# Reading a nanobody interface, swap by swap

The target is the UPF0125 protein NCTC12871_01173 from Pseudomonadota, possibly just one domain of it. The site centers on a helix bearing glutamate, leucine and histidine side chains, flanked by a short strand and loops.

Target sequence: MSDIRITIAYALPKRHFLKSYTVSEGTTVEEAILHSKLLEKFPNIDLHKNKVGIFSRPVTLKDTVNNGDRIEIYRPLLADPREIRRQRAKEQAMNS

Starting nanobody: QVQLVESGGGLVQAGGSLKVSCAASGRITRSNPMAWFRQAPGKEREFVSGIVGGYTTHYADSVKGRFTISRDNTKNTVSLQMDSLKPEDTAVYYCAAAAEFVPPREWARKMDYWGQGTQVTVSS

The two are predicted to dock like this:
């Protein structure tokens, strides 16, 4: 029932998203991200690939958020050359 | 303008499986919840399952463990895989979508767009 305040952060080299939101207690990480409209601004984010954290600690999309949490979406870490090429093509298609 | 078109209904024997699909046109994104409802003759329409994003799903208790909802955001299609079907699963299955993000606890009450339905019949 109670409302809580959270912050969502996503940083790129030349742009960033940092905004605060009111959500209900019991809201999960994925629900908070979807409510924020972050994915409309950055359609290339894939929550299967981009890891998420709270105060630099890894969390899952199903974890609940608490008052004062800062949810962080990280850029994917890519070490496999085939995956790097695939990810670049996907990002290019979504950004065009 | 959002249009929802269901497909995949039919007749199946008890214990069998069936997959229904719903294609959305118009302005529906991964942030818009999509759900399946069903209505048997003489009964009220009831929530079956819903999904938003890629990982936030919810199921009615009567179908949990037997039905699986999935979403293909590239085709804007939601699917419901129905396994271990029972005669009591016989109903018209409706696809629904919300015009904006709605948390799962409100999906049964807050859908804005509705398809025409597809008949699923499970024979004994």
């Amino acid at each position: 029932m109670s409302d809580i305040r959270i912050t969502i952060a996503y940083a790129l080299p030349k742009r960033h998203f940092l905004k605060s939101y009111t959500v209900s207690e019991g809201t999960t990480v994925e629900e908070a991200i979807l409510h924020s409209k972050l994915l409309e601004k950055f359609p290339n984010i894939d929550l299967h690939k981009n890891k998420v954290g709270i105060f630099s600690r890894p969390v899952t999309l199903k974890d609940t958020v608490n008052n004062g949490d800062r949810i962080e979406i990280y850029r994917p870490l890519l070490a496999d050359p085939r995956e790097i090429r695939r990810q670049r093509a996907k990002e290019q298609a979504m950004n065009s | 303008q959002v249009q929802l078109v269901e497909s995949g209904g039919g007749l199946v024997q008890a214990g069998g499986s069936l997959k229904v699909s719903c294609a959305a046109s118009g302005r529906i994104t991964r942030s818009n919840p999509m759900a399946w409802f069903r209505q048997a003759p003489g009964k009220e329409r009831e929530f079956v399952s819903g999904i938003v994003g890629g990982y936030t799903t919810h199921y009615a208790d009567s179908v949990k463990g037997r039905f699986t909802i999935s979403r293909d955001n590239t085709k804007n299609t939601v699917s419901l895989q129905m396994d271990s079907l029972k005669p009591e699963d016989t109903a018209v299955y409706y696809c629904a979508a919300a015009a904006e993000f709605v948390p799962p606890r409100e999906w049964a009450r807050k859908m804005d767009y509705w398809g025409q339905g597809t008949q699923v019949t499970v024979s004994s």

Every structure and binding outcome here is predicted by computer, not measured. Residues are numbered sequentially along each chain, without an antibody numbering scheme. Swapped residues always belong to the nanobody, and the partners they touch belong to the target.

## 1. Positions 101 and 104

In CDR3, Phe101 packs against the target's Glu31, Leu34 and His35, and Pro104 against Glu31. What happens with tyrosine in place of Phe101 and phenylalanine in place of Pro104?

Prediction: The modelled interface improves, and both swaps are kept. Tyr101 retains the same partners, while Phe104 only grazes Glu31. Elsewhere, the nanobody's Thr56 gains a hydrogen bond to Thr28, and its Arg30 trades contacts with Leu39 and Ile45 for a bond to His48. The pose may have shifted, and neither swap can be credited alone.

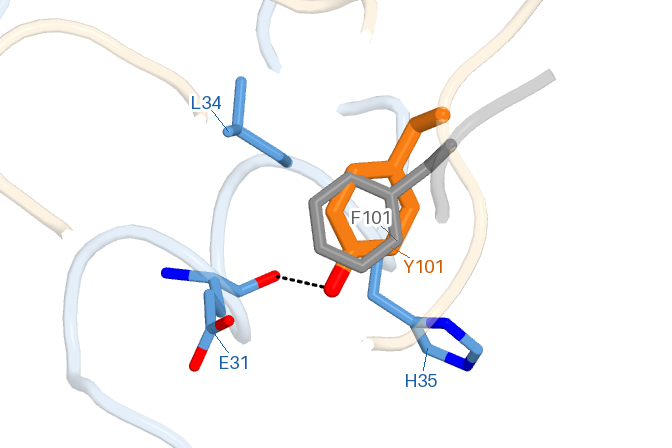
Tyrosine in place of Phe101 near Glu31, Leu34 and His35, with the old side chain gray, the new one orange and target residues blue. The close-ups each come from a single predicted structure, whose polar contacts are dashed; the description keeps to bonds found in a majority of the models.

## 2. Position 56

Thr56 in CDR2 hydrogen-bonds to Thr28 and Glu30 and rests against Thr28 and Glu31. How does serine in its place fare?

Prediction: Predicted binding is essentially unchanged, so threonine stays. Serine preserves the hydrogen bonds but loses the packing on Thr28, and the nanobody's Tyr55 loses its bond to His48. The shared hydroxyl probably matters more than threonine's methyl.

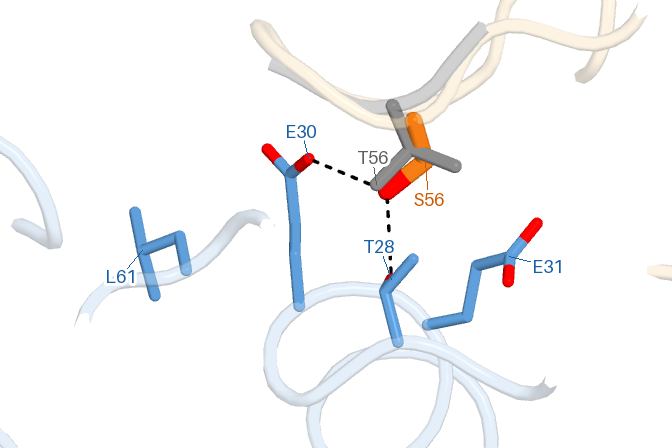
Serine in place of Thr56 near Thr28, Glu30 and Glu31.

## 3. Positions 54 and 101

Gly54 in CDR2 makes a backbone hydrogen bond to Glu30, and Tyr101 lies against the helix. What follows from leucine in place of Gly54 and aspartate in place of Tyr101?

Prediction: Computed binding goes down sharply, leaving no reliable pose. Aspartate removes the ring and brings negative charge near Glu31, a plausible cause, though leucine may contribute.

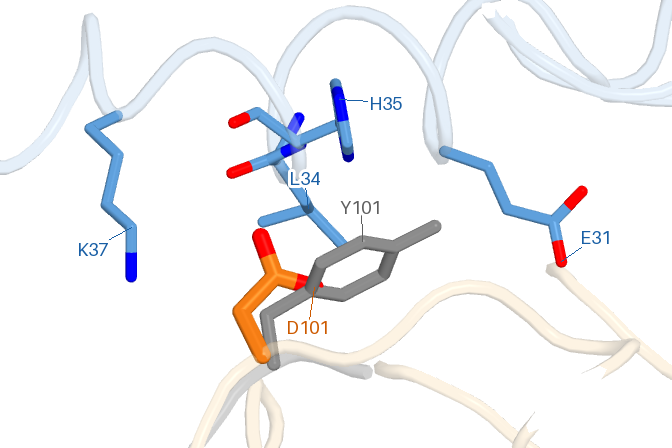
Aspartate in place of Tyr101, laid onto the earlier pose near Glu31, Leu34 and His35.

## 4. Positions 31 and 101

Ser31 in CDR1 brushes Leu34, which Tyr101 also contacts. What about aspartate in place of Ser31 and threonine in place of Tyr101?

Prediction: The variant is predicted to bind far more weakly and cannot be placed with confidence. Threonine probably covers too little of the helix, and aspartate may suit the nonpolar Leu34 poorly.

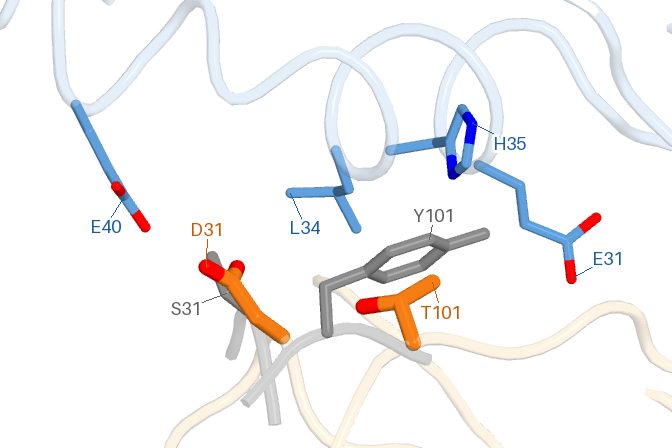
Threonine in place of Tyr101 and aspartate in place of Ser31, near Glu31, Leu34, His35 and Glu40.

## 5. Positions 100 and 101

Glu100 in CDR3 lightly touches Lys37, next to Tyr101 on the helix. What is the effect of threonine in place of Glu100 and glycine in place of Tyr101?

Prediction: The modelled interface deteriorates badly, with no dependable pose. Losing the ring is the likelier cause, although a possible attraction to Lys37 disappears too.

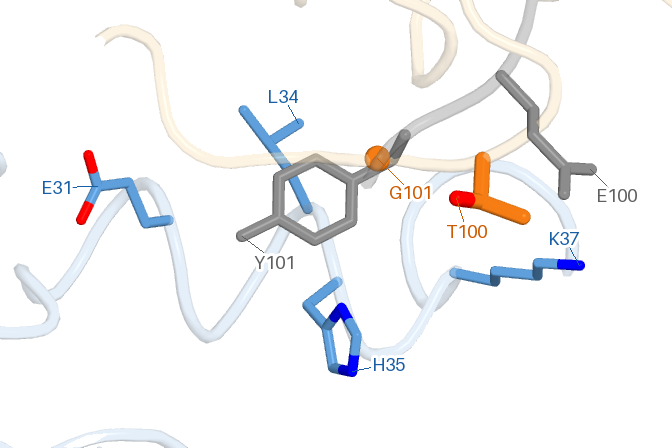
Glycine in place of Tyr101 and threonine in place of Glu100, near Glu31, Leu34, His35 and Lys37.

## 6. Position 105

Arg105 in CDR3 forms a salt bridge with Asp3 and a hydrogen bond to Ser24. What does tryptophan in its place do?

Prediction: Computed binding holds about level, and arginine stays. Trp105 packs against Val23, Ser24 and His35. The nanobody's His58 now meets Glu31, and its Phe104 meets Met1 and Ser24, while Arg30 lets go of His48. New packing seems to offset the lost polar bonds.

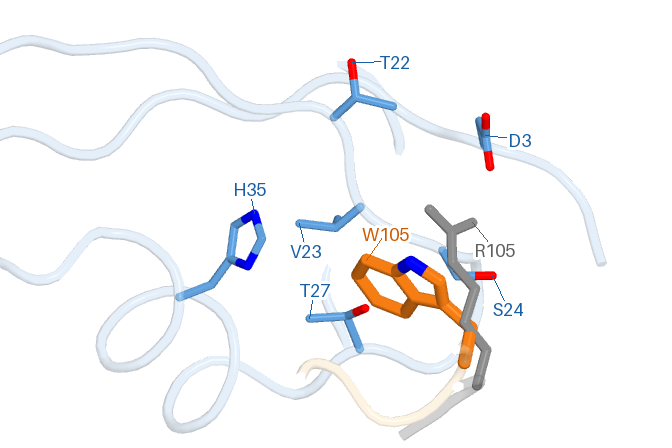
Tryptophan in place of Arg105 near Asp3, Val23, Ser24 and His35.

## 7. Positions 31 and 56

Ser31 skims Leu34, and Thr56 bonds to Thr28 and Glu30. What comes of threonine in place of Ser31 and arginine in place of Thr56?

Prediction: Predicted binding is greatly reduced, and the pose becomes uncertain. Arginine might complement the nearby glutamates in charge, but it is probably too long to replace a close-fitting hydroxyl. The effect of Thr31 cannot be separated.

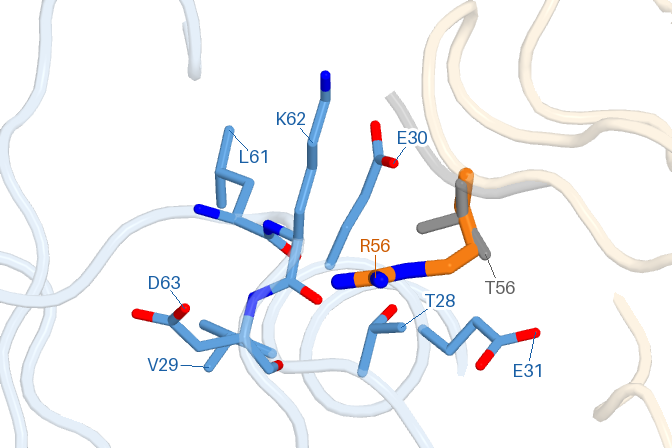
Arginine in place of Thr56, laid onto the earlier pose near Thr28, Glu30 and Glu31.

## 8. Positions 56 and 105

Thr56 bonds to Thr28 and Glu30, and Arg105 to Asp3 and Ser24. How does the design respond to leucine in place of Thr56 and threonine in place of Arg105?

Prediction: The pair is predicted to impair binding severely, and no trustworthy pose emerges. Leucine's side chain cannot hydrogen-bond, and threonine likely offers neither arginine's reach nor tryptophan's surface.

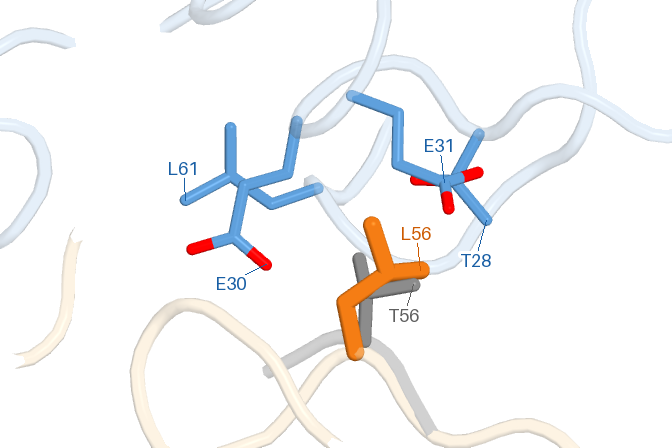
Leucine in place of Thr56, laid onto the earlier pose near Thr28, Glu30 and Glu31.

## 9. Positions 55 and 104

Tyr55 in CDR2 lies against Glu30, His48, Leu61 and Lys62, bonding to His48 and, through backbone, to Glu30. Phe104 grazes Glu31. What happens with asparagine in place of Tyr55 and isoleucine in place of Phe104?

Prediction: Computed binding goes down steeply, with no settled pose. Asparagine probably cannot fill the space the tyrosine ring occupies, though isoleucine may share the blame.

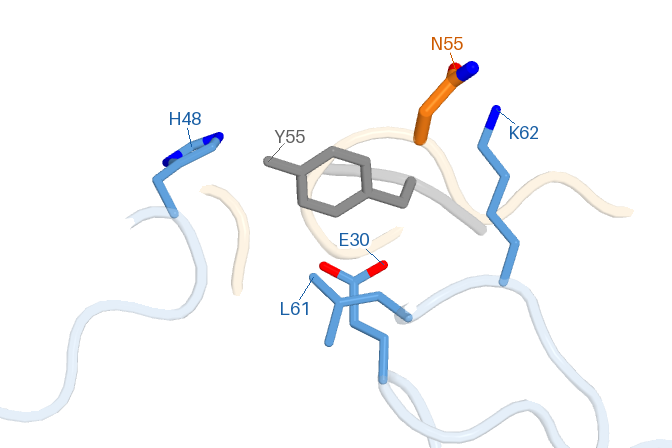
Asparagine in place of Tyr55 near Glu30, His48, Leu61 and Lys62.

## 10. Positions 54 and 103

Gly54 has its backbone bond to Glu30, and Pro103 in CDR3 just reaches His35. What about asparagine in place of Gly54 and alanine in place of Pro103?

Prediction: The modelled interface deteriorates, and the variant is dropped. Asn54 keeps the backbone bond and adds one to His48, while Ala103 makes no lasting contact. The contacts do not readily explain the decline; losing proline may loosen the loop.

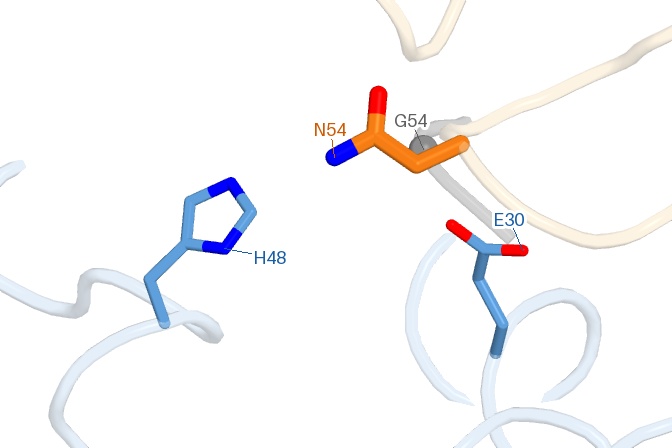
Asparagine in place of Gly54 near Glu30 and His48.

## 11. Positions 30 and 53

The nanobody's Arg30, in CDR1, bonds to His48, and Gly53 in CDR2 brushes the target's Glu30 and Leu34. What follows from valine in place of Arg30 and asparagine in place of Gly53?

Prediction: This variant is predicted to bind much more weakly, without a credible pose. Since variant 6 loses the Arg30 bond at little cost, crowding at position 53 is a reasonable suspect.

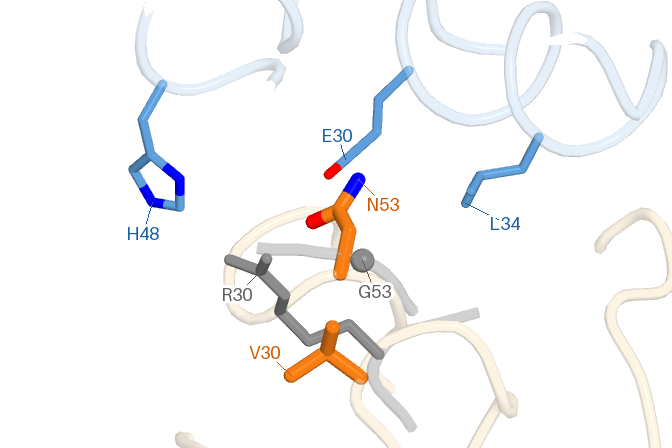
Asparagine in place of Gly53 and valine in place of Arg30, laid onto the earlier pose near Glu30, Leu34 and His48.

## 12. Positions 31 and 56

Ser31 sits at the edge of Leu34, and Thr56 bonds to Thr28 and Glu30. How do phenylalanine in place of Ser31 and glutamine in place of Thr56 fare?

Prediction: Predicted binding is heavily reduced, and the placement is unreliable. Both side chains grow, so either may crowd the helix.

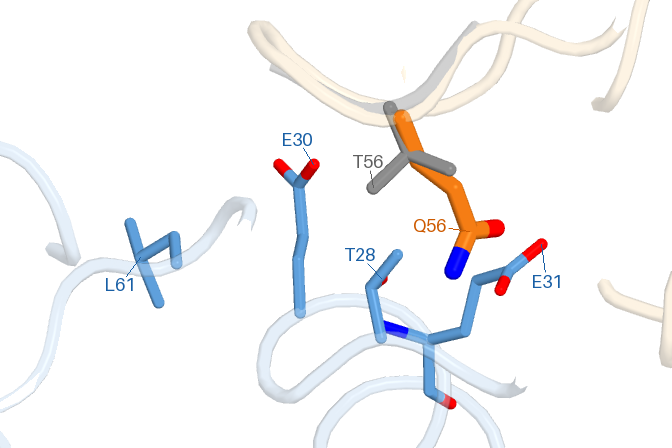
Glutamine in place of Thr56, laid onto the earlier pose near Thr28, Glu30 and Glu31.

## 13. Positions 55 and 101

Tyr55 contacts Glu30, His48, Leu61 and Lys62, while Tyr101 covers Glu31, Leu34 and His35. What is the effect of arginine in place of Tyr55 and tryptophan in place of Tyr101?

Prediction: The modelled interface deteriorates drastically, and no clear pose remains. Arginine brings positive charge near Lys62, and tryptophan may be too bulky; either could be responsible.

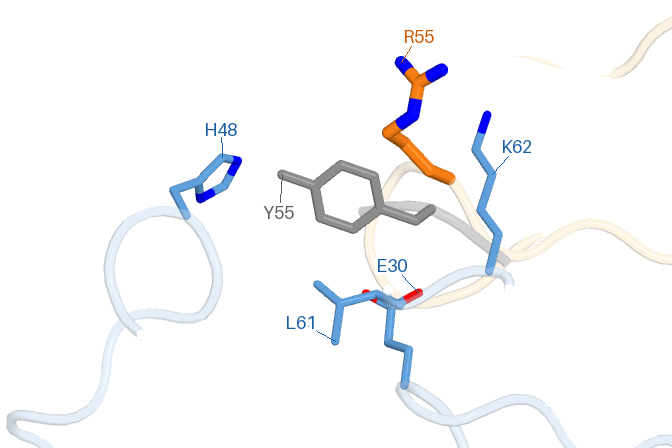
Arginine in place of Tyr55, laid onto the earlier pose near Glu30, His48, Leu61 and Lys62.

## 14. Positions 54 and 105

Gly54 bonds through backbone to Glu30, and Arg105 engages Asp3 and Ser24. What comes of glutamate in place of Gly54 and tryptophan in place of Arg105?

Prediction: Computed binding goes up, and this becomes the best design so far. Glu54 keeps the backbone bond and both packs against and hydrogen-bonds to His48, which loses its bonds to the nanobody's Arg30 and Tyr55. Trp105, Phe104 and His58 gain the contacts seen in variant 6. Tryptophan alone is neutral, so glutamate appears to make the difference, at least in this pairing, perhaps because its length and charge suit the histidine.

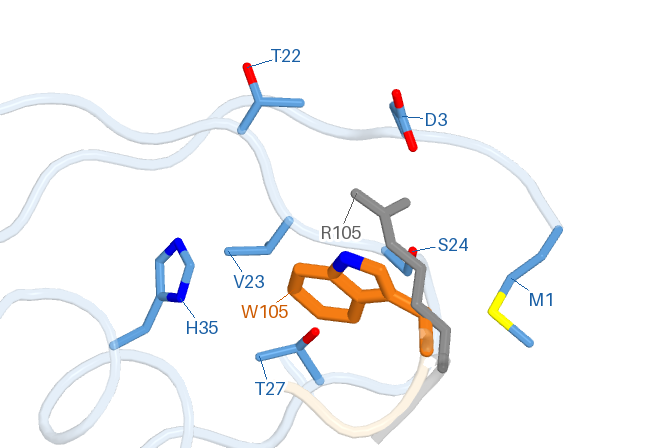
Tryptophan in place of Arg105 near Asp3, Val23, Ser24 and His35.

## 15. Position 56

With Glu54 and Trp105 present, Thr56 still bonds to Thr28 and Glu30 and packs against Thr28 and Glu31. What does serine in its place do now?

Prediction: The swap is predicted to improve binding and is carried forward. Ser56 keeps the hydrogen bonds but not the Thr28 packing, and the nanobody's Phe104 leaves Met1. These contacts do not explain the gain, but the contrast with variant 2 suggests that the surrounding sequence matters.

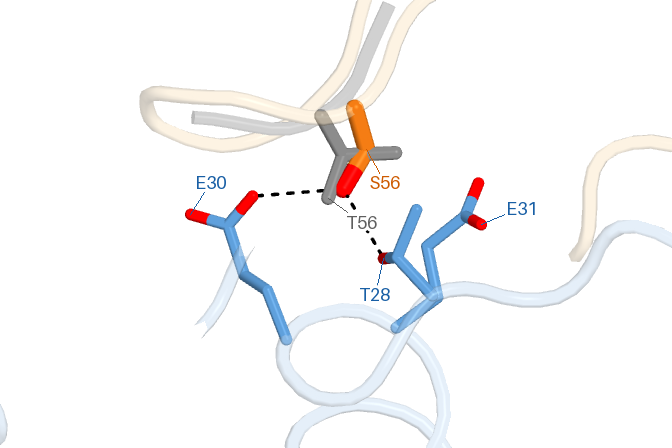
Serine in place of Thr56 near Thr28, Glu30 and Glu31.

## 16. Positions 56 and 104

Ser56 bonds to Thr28 and Glu30, and Phe104 now rests on Ser24, Gly26 and Thr27. What happens with glutamine in place of Ser56 and leucine in place of Phe104?

Prediction: Computed binding goes down a long way, with no convincing pose. Glutamine again may be too long, and leucine may cover the strand and loop less well than a flat ring.

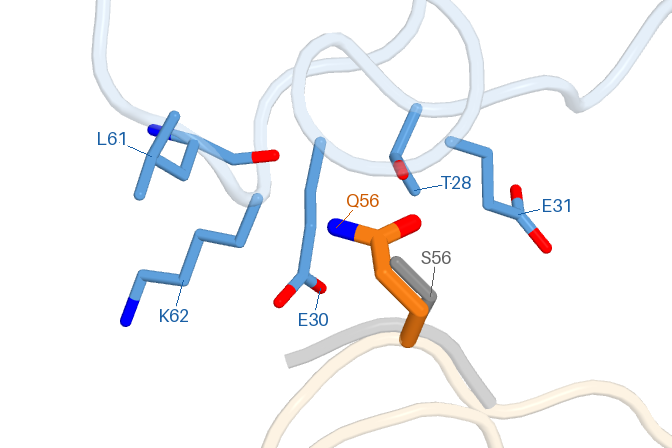
Glutamine in place of Ser56, laid onto the earlier pose near Thr28, Glu30 and Glu31.

## 17. Position 29

Thr29 in CDR1 has no consistent target contact. How does serine in its place fare?

Prediction: Predicted binding is about the same, so threonine stays. Serine also makes no lasting contact, which probably explains the indifference.

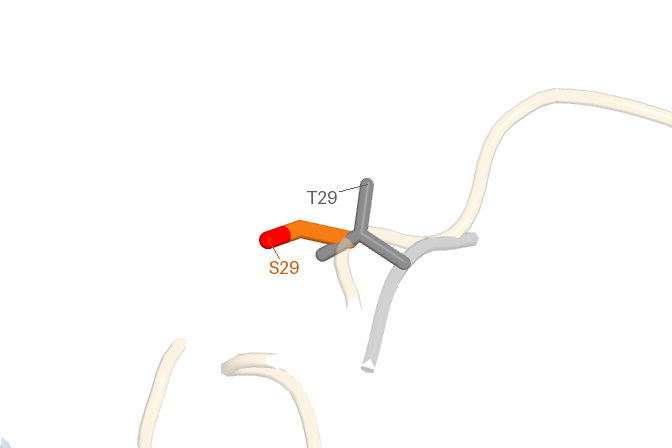
Serine in place of Thr29, with no target residue close enough to draw.

## 18. Positions 108 and 109

Ala108 and Arg109 in CDR3 have no regular partners on the target. What about glutamate in place of Ala108 and lysine in place of Arg109?

Prediction: The modelled interface is effectively unchanged, and neither swap is kept. Both new residues stay clear of the target, so the added negative charge likely matters little.

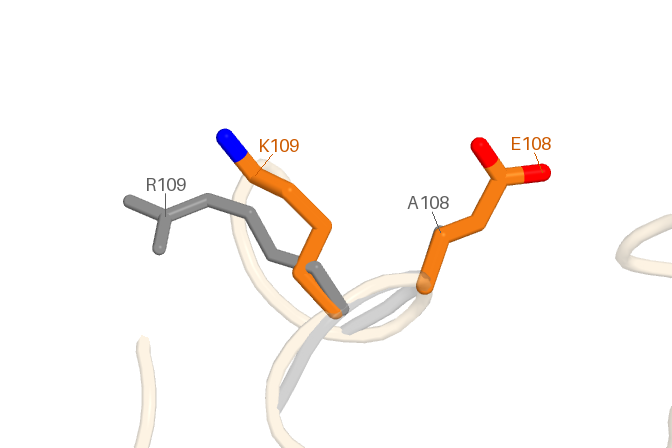
Glutamate in place of Ala108 and lysine in place of Arg109, with no target residue close enough to draw.

## What this target wants

The best design overall is variant 15, carrying Glu54, Ser56, Tyr101, Phe104 and Trp105. It is predicted to bind far more tightly than the starting nanobody, though its modelled interface is only moderately confident.

Final nanobody: QVQLVESGGGLVQAGGSLKVSCAASGRITRSNPMAWFRQAPGKEREFVSGIVGEYSTHYADSVKGRFTISRDNTKNTVSLQMDSLKPEDTAVYYCAAAAEYVPFWEWARKMDYWGQGTQVTVSS

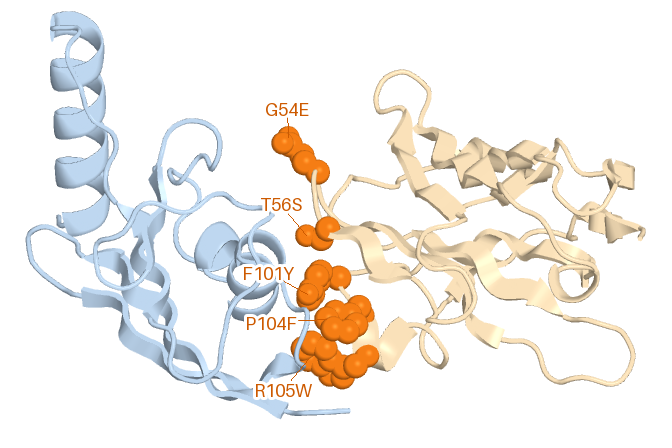
The final complex, with the target pale blue, the nanobody pale orange and side chains that differ from the start as orange spheres.

In CDR2, the predictions favor backbone hydrogen bonds from positions 54 to 56 to the target's Glu30. They favor glutamate at 54 to meet His48, tyrosine at 55 against Leu61 and Lys62, and a small hydroxyl side chain at 56 for Thr28 and Glu30. The nanobody's Val52 and His58 add contacts with Glu31.

In CDR3, they favor aromatic packing: tyrosine at 101 on Leu34 and His35, phenylalanine at 104 on Ser24, Gly26 and Thr27, and tryptophan at 105 on Val23, Ser24 and His35, though tryptophan brings no gain by itself.

The predictions argue against long or nonpolar side chains at 56, replacing Tyr55 or Gly53, and small residues or tryptophan at 101. Each of these warnings comes from paired swaps, so none is established alone. The swaps tried away from the interface, at 29, 108 and 109, leave predicted binding much as it was.